Student: Which surface of the target, a bacterial FIST domain-containing protein, does this nanobody cover? Here are the starting sequences.

Target: MKQVTFKEKYPVFTLDILKTESRFSSVNEIISYFQEKIEDHPVAVFISTFNHFSHTKNLGELGEINSEIVDAQNIIFCFGKELPNALVLAVRPRSIGVAEFSDRFVISFMETPSPQTTVTIEAWIKSVVA

Nanobody: QVQLQESGGGLVQAGGSLRLSCAASGSITVSYRLGWYRQAPGKEREFVAGIRRYGTTTYADSVKGRFTISRDNDTVYLQMNSLKPEDTAVYYCAAEDMRYKFRKNPPIYWGQGTQVTVSS

This is the structural model for those sequences.
Amino acid sequence: MKQVTFKEKYPVFTLDILKTESRFSSVNEIISYFQEKIEDHPVAVFISTFNHFSHTKNLGELGEINSEIVDAQNIIFCFGKELPNALVLAVRPRSIGVAEFSDRFVISFMETPSPQTTVTIEAWIKSVVA
Amino acid sequence: QVQLQESGGGLVQAGGSLRLSCAASGSITVSYRLGWYRQAPGKEREFVAGIRRYGTTTYADSVKGRFTISRDNDTVYLQMNSLKPEDTAVYYCAAEDMRYKFRKNPPIYWGQGTQVTVSS
Repeated sequence: MKQVTFKEKYPVFTLDILKTESRFSSVNEIISYFQEKIEDHPVAVFISTFNHFSHTKNLGELGEINSEIVDAQNIIFCFGKELPNALVLAVRPRSIGVAEFSDRFVISFMETPSPQTTVTIEAWIKSVVA
Repeated sequence: QVQLQESGGGLVQAGGSLRLSCAASGSITVSYRLGWYRQAPGKEREFVAGIRRYGTTTYADSVKGRFTISRDNDTVYLQMNSLKPEDTAVYYCAAEDMRYKFRKNPPIYWGQGTQVTVSS
């Protein structure tokens, strides 16, 4: 799994998984798998999913989708063991993005303030590989 | 609504093995963890093992390495190896909606229980 700097500022962890390497065949299955990981975590809470592909497509002429992306969803969740100040709300809840291409899935998330939660999310994403 | 039917309990000597089965039916979504709790005489019911639809497993520390949970559709198996007298309990199949895991009284469906007795 690699870390990149998105738009020269945002640290993003990303993994390309060929469909032939994936345990799962769809964005829905991967998102459901991540929901299991979140719900079985001792402190994390599942909040929602967001069908980003459908939303952007439904914007019609106001929306634009890279023609190589055939599906995309986010899963929204939070560890949130402590609420020490108001600023943490700007960086919580968290999201994992799952995008589907013709031959692969691309799974990404923004680096968390806590290294331990980054390691946890990274482990969940790596476990999509068969 | 979820219904659970258990089988496979019995008497076994220490060091032996047993395999429990639970057939689950009804409205079982991705949010459900299927698994096992146990209750020894005079003790509170405790979590043993759970499995999710896509194979995520969770084990109590006291059974790690000795018990293996597995799932075929909505039938759940608990393979219990290296059994000890302290594993003696009534084992209950359970279905838990994990969306409510932090609720004060999380909703849990229970089976009727099956007795496991491990003699020394």

Tutor: It covers an acidic helix running from about Glu29 to Asp40, along with nearby loop residues such as Arg23, Phe24, Pro42 and Val43. Numbering is sequential along each chain, with no antibody scheme. The structures and binding outcomes are all predictions, unsupported by any measured affinity.

Student: Each mutant is compared with its parent, the best nanobody so far. What does Gly55Ser do in CDR2?

Tutor: Predicted binding is essentially unchanged, so the parent stays. Glycine only grazes the target's Glu36, and serine does the same, its hydroxyl finding no steady partner.

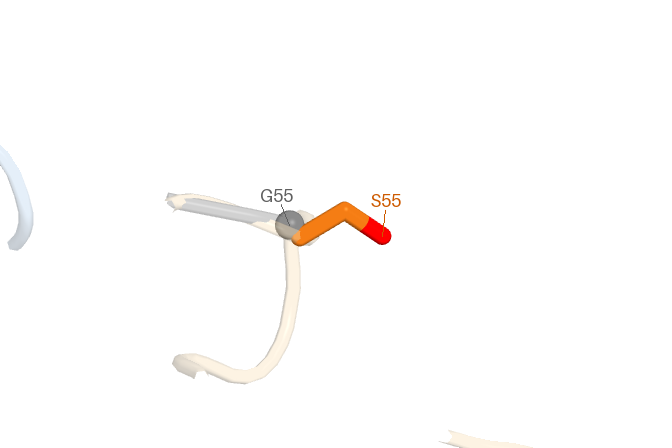
Gly55Ser, with no target residue near enough to draw; close-ups show old side chains in gray, new ones in orange and target residues in blue. The close-ups each come from a single predicted structure, whose polar contacts are dashed; only those that persist from model to model count as bonds in the text.

Student: And Thr56Ile, next door?

Tutor: Predicted affinity decreases, and threonine is kept. It hydrogen-bonds to the target's Glu36 and rests against Asp40, whereas the mutant cannot be placed reliably. A purely hydrophobic side chain may be a poor neighbor for those carboxylates.

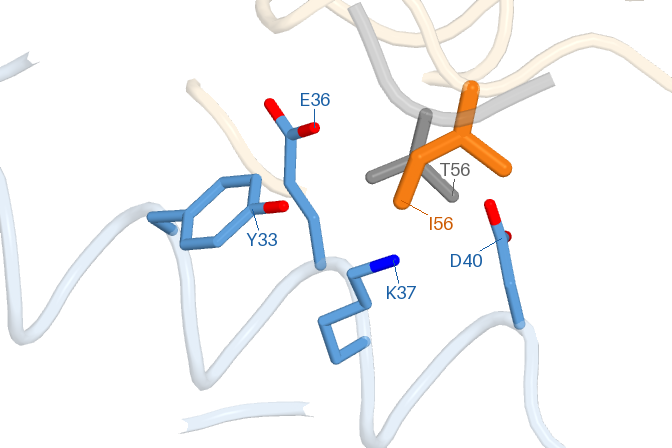
Thr56Ile with target residues Tyr33, Glu36, Lys37 and Asp40.

Student: What about Tyr54Lys and Gly55Tyr in CDR2, with Met98Pro in CDR3?

Tutor: The modelled interface deteriorates sharply, and the mutant is dropped. In the parent, Tyr54 lies against the target's Phe24, Ser32, Tyr33 and Glu36, and Met98 against Glu39. The mutant has no dependable pose. Losing the ring, crowding position 55 or constraining CDR3 with proline could each contribute.

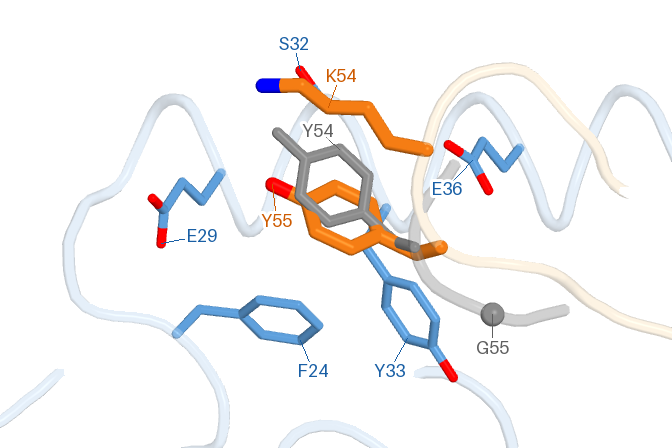
Tyr54Lys and Gly55Tyr with target residues Phe24, Glu29, Ser32, Tyr33 and Glu36.

Student: How does Val30Ile fare in CDR1?

Tutor: Computed binding goes up, making this the new parent. Valine touches the target's Ser32, and isoleucine, one carbon larger, also reaches Glu36. The nanobody's Ser31 gains a hydrogen bond to Glu39, although Tyr54 loses its backbone bond to Arg23. Fuller packing along the helix probably outweighs that loss.

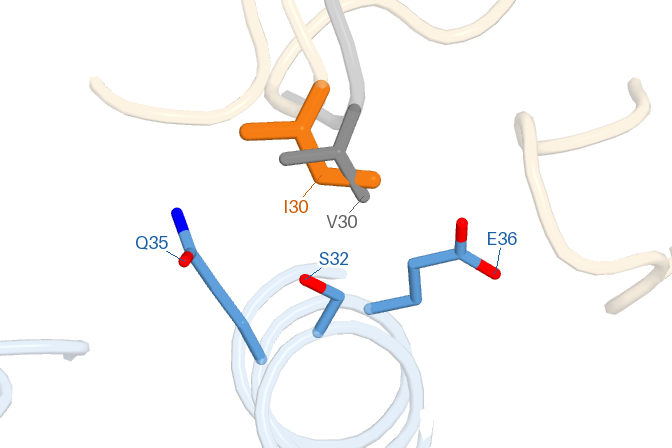
Val30Ile with target residues Ser32, Gln35 and Glu36.

Student: What happens with Gly55Ser, Thr56Asp and Asn105Asp together?

Tutor: Predicted binding is stronger, and all three are carried forward. Ser55 now sits against the target's Tyr33 and hydrogen-bonds to Glu36 through both side chain and backbone, while Tyr54 regains its bond to Arg23. Thr56 has only glancing contacts in this parent, and Asp56 merely brushes Lys37. Position 105, in CDR3, makes no lasting contact either way.

Serine alone was neutral earlier, so its surroundings may matter, but no single substitution can take the credit.

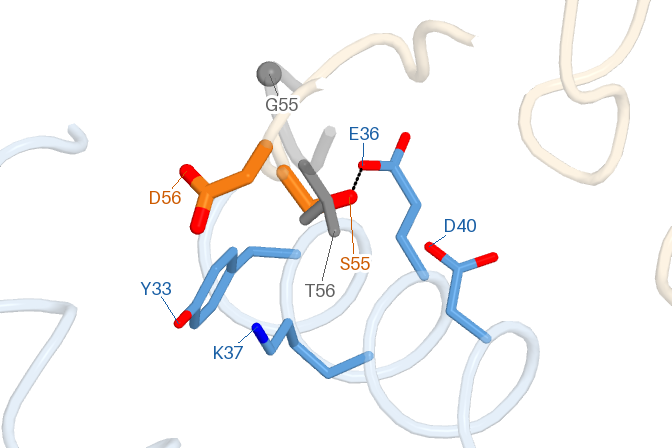
Gly55Ser and Thr56Asp with target residues Tyr33, Glu36, Lys37 and Asp40.

Student: What about Ser31Gly with Tyr54His?

Tutor: Predicted affinity decreases steeply, so the parent stands. Glycine lacks the hydroxyl with which Ser31 bonds to the target's Gln35 and Glu39. Histidine offers a smaller, more polar ring for the patch that Tyr54 covers, which now includes Glu29. Either could matter, and the mutant's placement is too uncertain to tell.

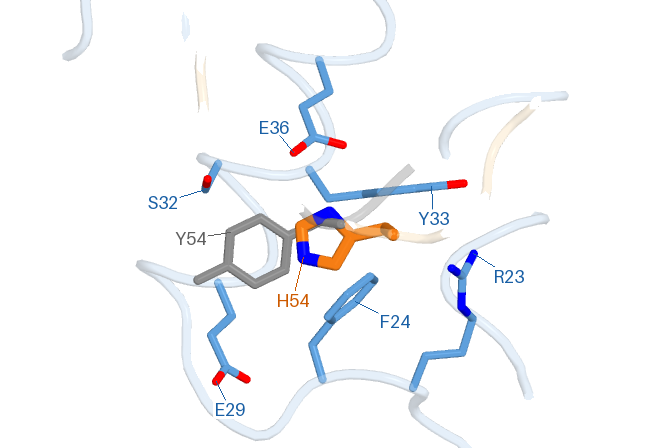
Tyr54His with target residues Arg23, Phe24, Glu29, Ser32, Tyr33 and Glu36.

Student: And Tyr54Arg by itself?

Tutor: Computed binding goes far down, and tyrosine stays. No trustworthy pose emerges, and here one substitution is responsible. A positive charge might seem suited to the target's Glu29 and Glu36, but the site apparently favors tyrosine's fit against Phe24 and Tyr33.

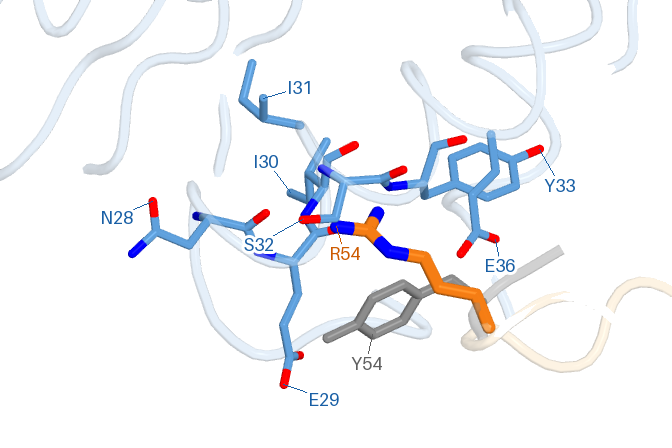
Tyr54Arg laid onto the parent's pose, with target residues including Glu29, Ser32, Tyr33 and Glu36.

Student: How do Ile30Leu and Arg52Ala fare?

Tutor: Predicted binding is much weaker, and neither is kept. Arg52, in CDR2, forms salt bridges with the target's Glu39 and Asp40, which alanine cannot do. Leucine branches differently from isoleucine and may sit less well on Ser32 and Glu36. The mutant's pose is unresolved, and the two effects cannot be separated.

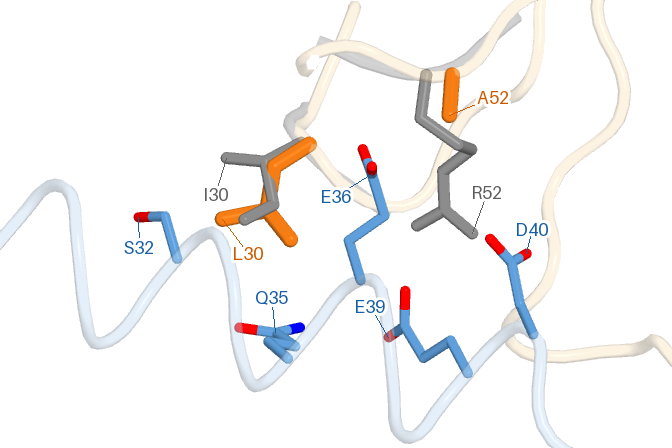
Ile30Leu and Arg52Ala with target residues Ser32, Gln35, Glu36, Glu39 and Asp40.

Student: What do Ile30Val, Ser55Gly and Asp105Gly do?

Tutor: The modelled interface deteriorates greatly, leaving the parent in place. Val30 still touches the target's Ser32 and Glu36, but Gly55 gives up serine's bonds to Glu36 and its contact with Tyr33. The nanobody's Tyr54 also slips off Glu29. Position 105 remains out of contact, so the loss at 55 is the most visible explanation, though it is not isolated.

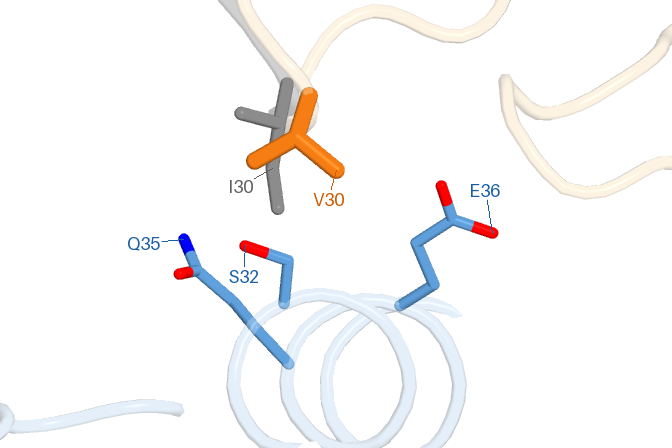
Ile30Val with target residues Ser32, Gln35 and Glu36.

Student: And Ile30His, Ser55Arg and Lys101Val?

Tutor: Predicted affinity decreases markedly, and the mutant is set aside without a credible pose. Lys101, in CDR3, hydrogen-bonds to the target's backbone at Ile38, Glu39, His41 and Ala44. Lysine suits the exposed carbonyls at a helix's end, while valine has neither the reach nor the amine. The bulkier, polar residues at 30 and 55 may share the blame.

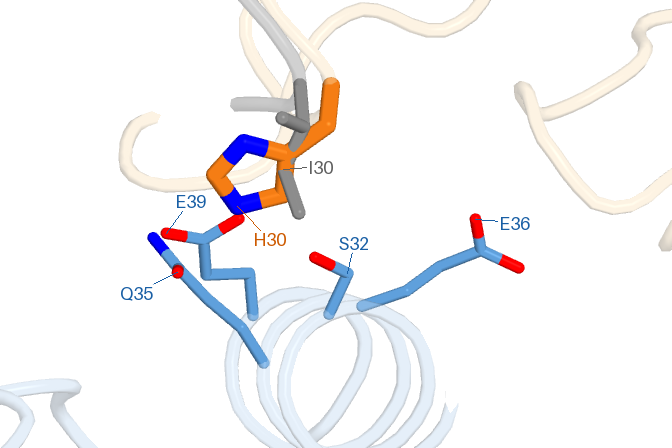
Ile30His with target residues Ser32, Gln35, Glu36 and Glu39.

Student: What about Asp97Asn and Met98Thr in CDR3?

Tutor: The modelled interface improves, and this mutant becomes the parent. Methionine only leans on the target's Glu39, whereas threonine hydrogen-bonds to it. The nanobody's Arg99 gains a backbone bond to Glu39 and contact with Phe46. In exchange, Arg52 loses its Glu39 salt bridge and its packing on Asp40, and Ser55 leaves Tyr33.

Position 97 has no stable contact before or after, but removing a negative charge near an acidic target could also help.

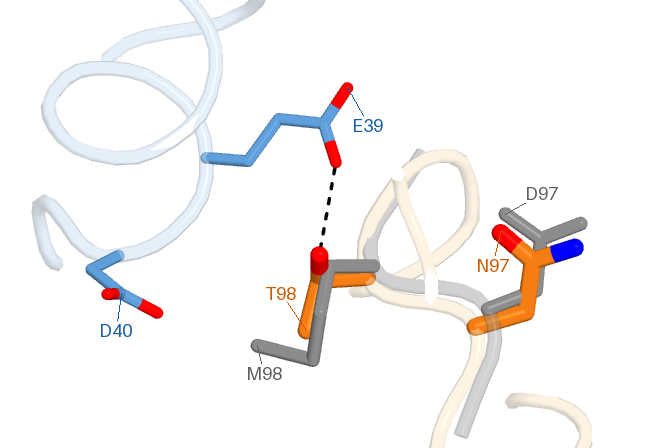
Asp97Asn and Met98Thr with target residues Glu39 and Asp40.

Student: What does Phe102Gly do, further along that loop?

Tutor: Computed binding goes down, so phenylalanine remains. Its ring covers the target's hydrophobic Pro42 and Val43, which glycine leaves bare. The nanobody's Arg99 also loses its backbone bond to Glu39, and Lys101 its packing there, suggesting that the ring steadies the loop.

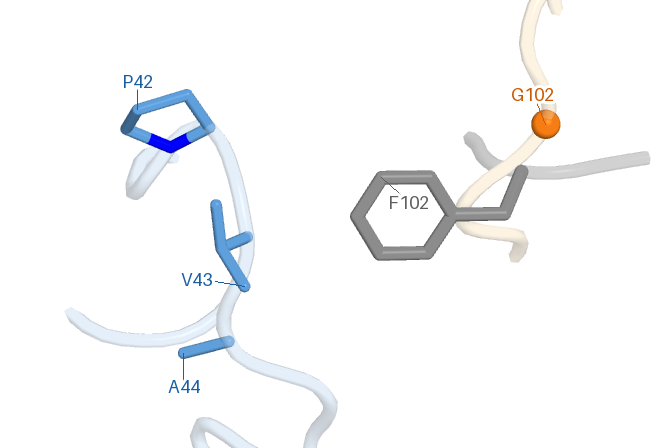
Phe102Gly with target residues Pro42, Val43 and Ala44.

Student: How about Arg53Val and Thr57Ala in CDR2, with Ile108Val in CDR3?

Tutor: Predicted affinity holds about level, and the parent is retained. Position 53 bonds to the target's Glu36 through its backbone, which valine does too. Positions 57 and 108 have no persistent contact in either design. The nanobody's Arg99 loses its backbone bond to Glu39 at no evident cost.

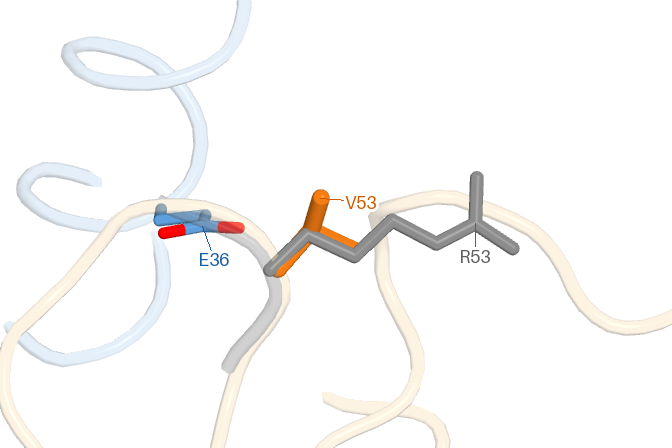
Arg53Val with target residue Glu36.

Student: And Ile30Leu, Ser55Phe and Thr98Gln?

Tutor: Predicted binding is far weaker, so none is adopted. Leu30 keeps isoleucine's contacts with the target's Ser32, Gln35 and Glu36. However, Phe55 loses serine's hold on Glu36, and Gln98 touches Glu39 without hydrogen-bonding. The nanobody's Tyr54, Arg99 and Lys101 also shed contacts.

Salt bridges appear from its Arg52 to Glu39 and from Asp56 to Lys37, but they apparently cannot make up for those losses.

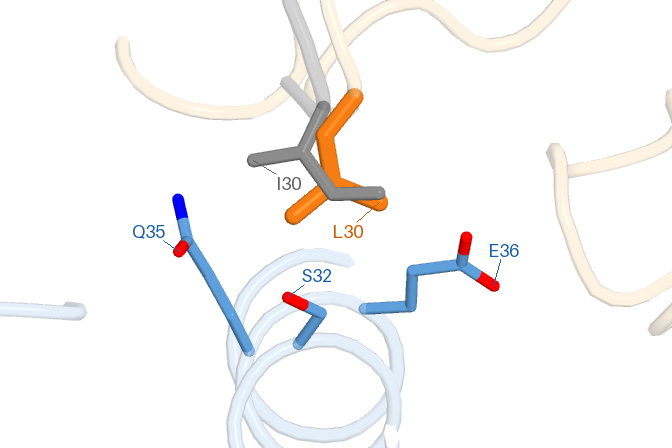
Ile30Leu with target residues Ser32, Gln35 and Glu36.

Student: What about Arg53Val alone?

Tutor: Computed binding hardly moves, and the parent stays. The backbone bond to the target's Glu36 survives again, so arginine's charge seems to add little here, even beside an acidic helix.

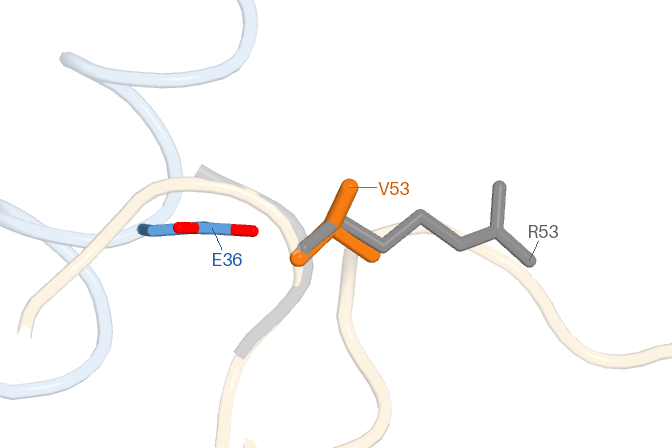
Arg53Val as a single substitution, with target residue Glu36.

Student: What happens with Tyr54Trp and Ser55Asp?

Tutor: The modelled interface deteriorates severely, and the pair is discarded. Tryptophan covers the same target residues as tyrosine but loses the backbone bond to Glu36. Asp55 falls out of contact, perhaps repelled by that glutamate. The nanobody's Ile30 leaves Gln35, while its Asp56 gains a salt bridge to Lys37. Either substitution could be what loosens the grip on Glu36.

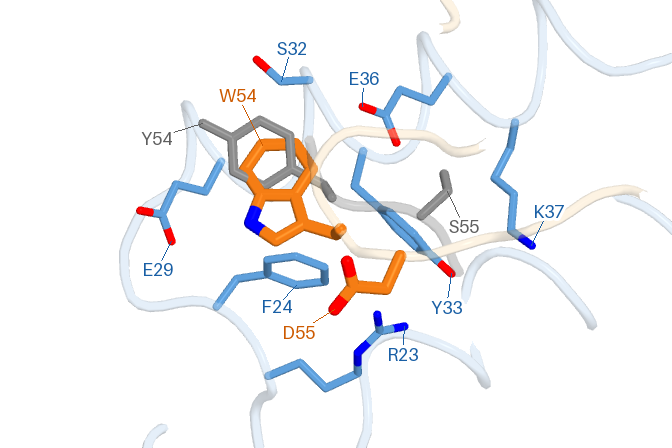
Tyr54Trp and Ser55Asp with target residues including Arg23, Phe24, Tyr33, Glu36 and Lys37.

Student: And Thr98Ser with Arg99Ser?

Tutor: Predicted affinity decreases, and the parent is kept. Despite its hydroxyl, Ser98 only rests against the target's Glu39. Ser99 scarcely reaches that residue, losing arginine's backbone bond and its contact with Phe46. Threonine's methyl may orient the hydroxyl and arginine's length may supply packing, but their shares are unknown.

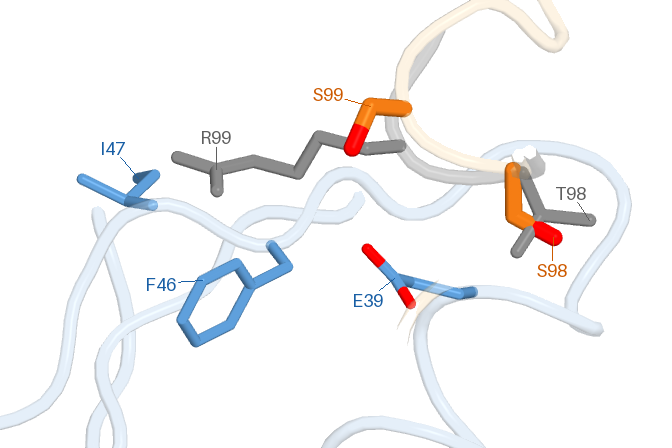
Thr98Ser and Arg99Ser with target residues Glu39, Phe46 and Ile47.

Student: Which design comes out best overall?

Tutor: The current parent, carrying Val30Ile, Gly55Ser, Thr56Asp, Asp97Asn, Met98Thr and Asn105Asp. Its predicted binding is far stronger than the starting nanobody's. Its interface is modelled with confidence and includes a salt bridge from its Asp56 to the target's Arg23.

Final nanobody: QVQLQESGGGLVQAGGSLRLSCAASGSITISYRLGWYRQAPGKEREFVAGIRRYSDTTYADSVKGRFTISRDNDTVYLQMNSLKPEDTAVYYCAAENTRYKFRKDPPIYWGQGTQVTVSS

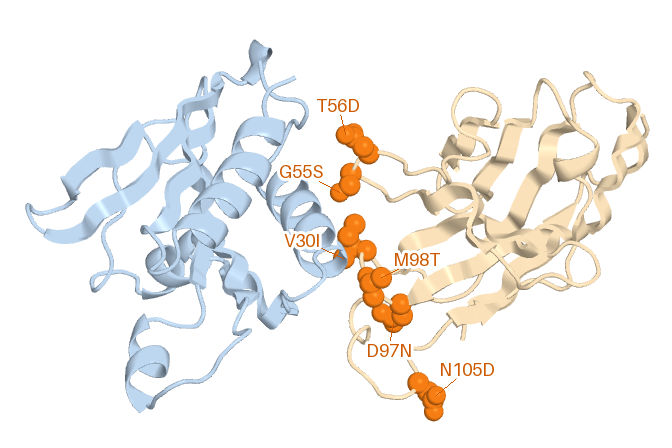
The final complex, with the target in pale blue, the nanobody in pale orange and side chains that differ from the start as orange spheres.

Student: So what does this target want from a binder?

Tutor: The predictions favor hydrogen bonds to its Glu36 and Glu39, flanked by close packing. On the nanobody, that means isoleucine at 30 against the helix, tyrosine at 54 against Phe24 and Tyr33, and phenylalanine at 102 over Pro42 and Val43. Single substitutions support each of those.

With less direct evidence, they favor small hydroxyl side chains at Ser31, Ser55 and Thr98, Arg52 paired with the target's Asp40, Arg99 reaching Phe46, and Lys101 at the helix's end. Position 53 tolerates valine because its backbone makes the bond.

The changes to avoid are replacing Tyr54, removing the ring at 102, putting isoleucine at 56 and, judging from combined mutants, placing bulk or charge at 55. Extra positive charge or a new salt bridge does not by itself ensure stronger predicted binding.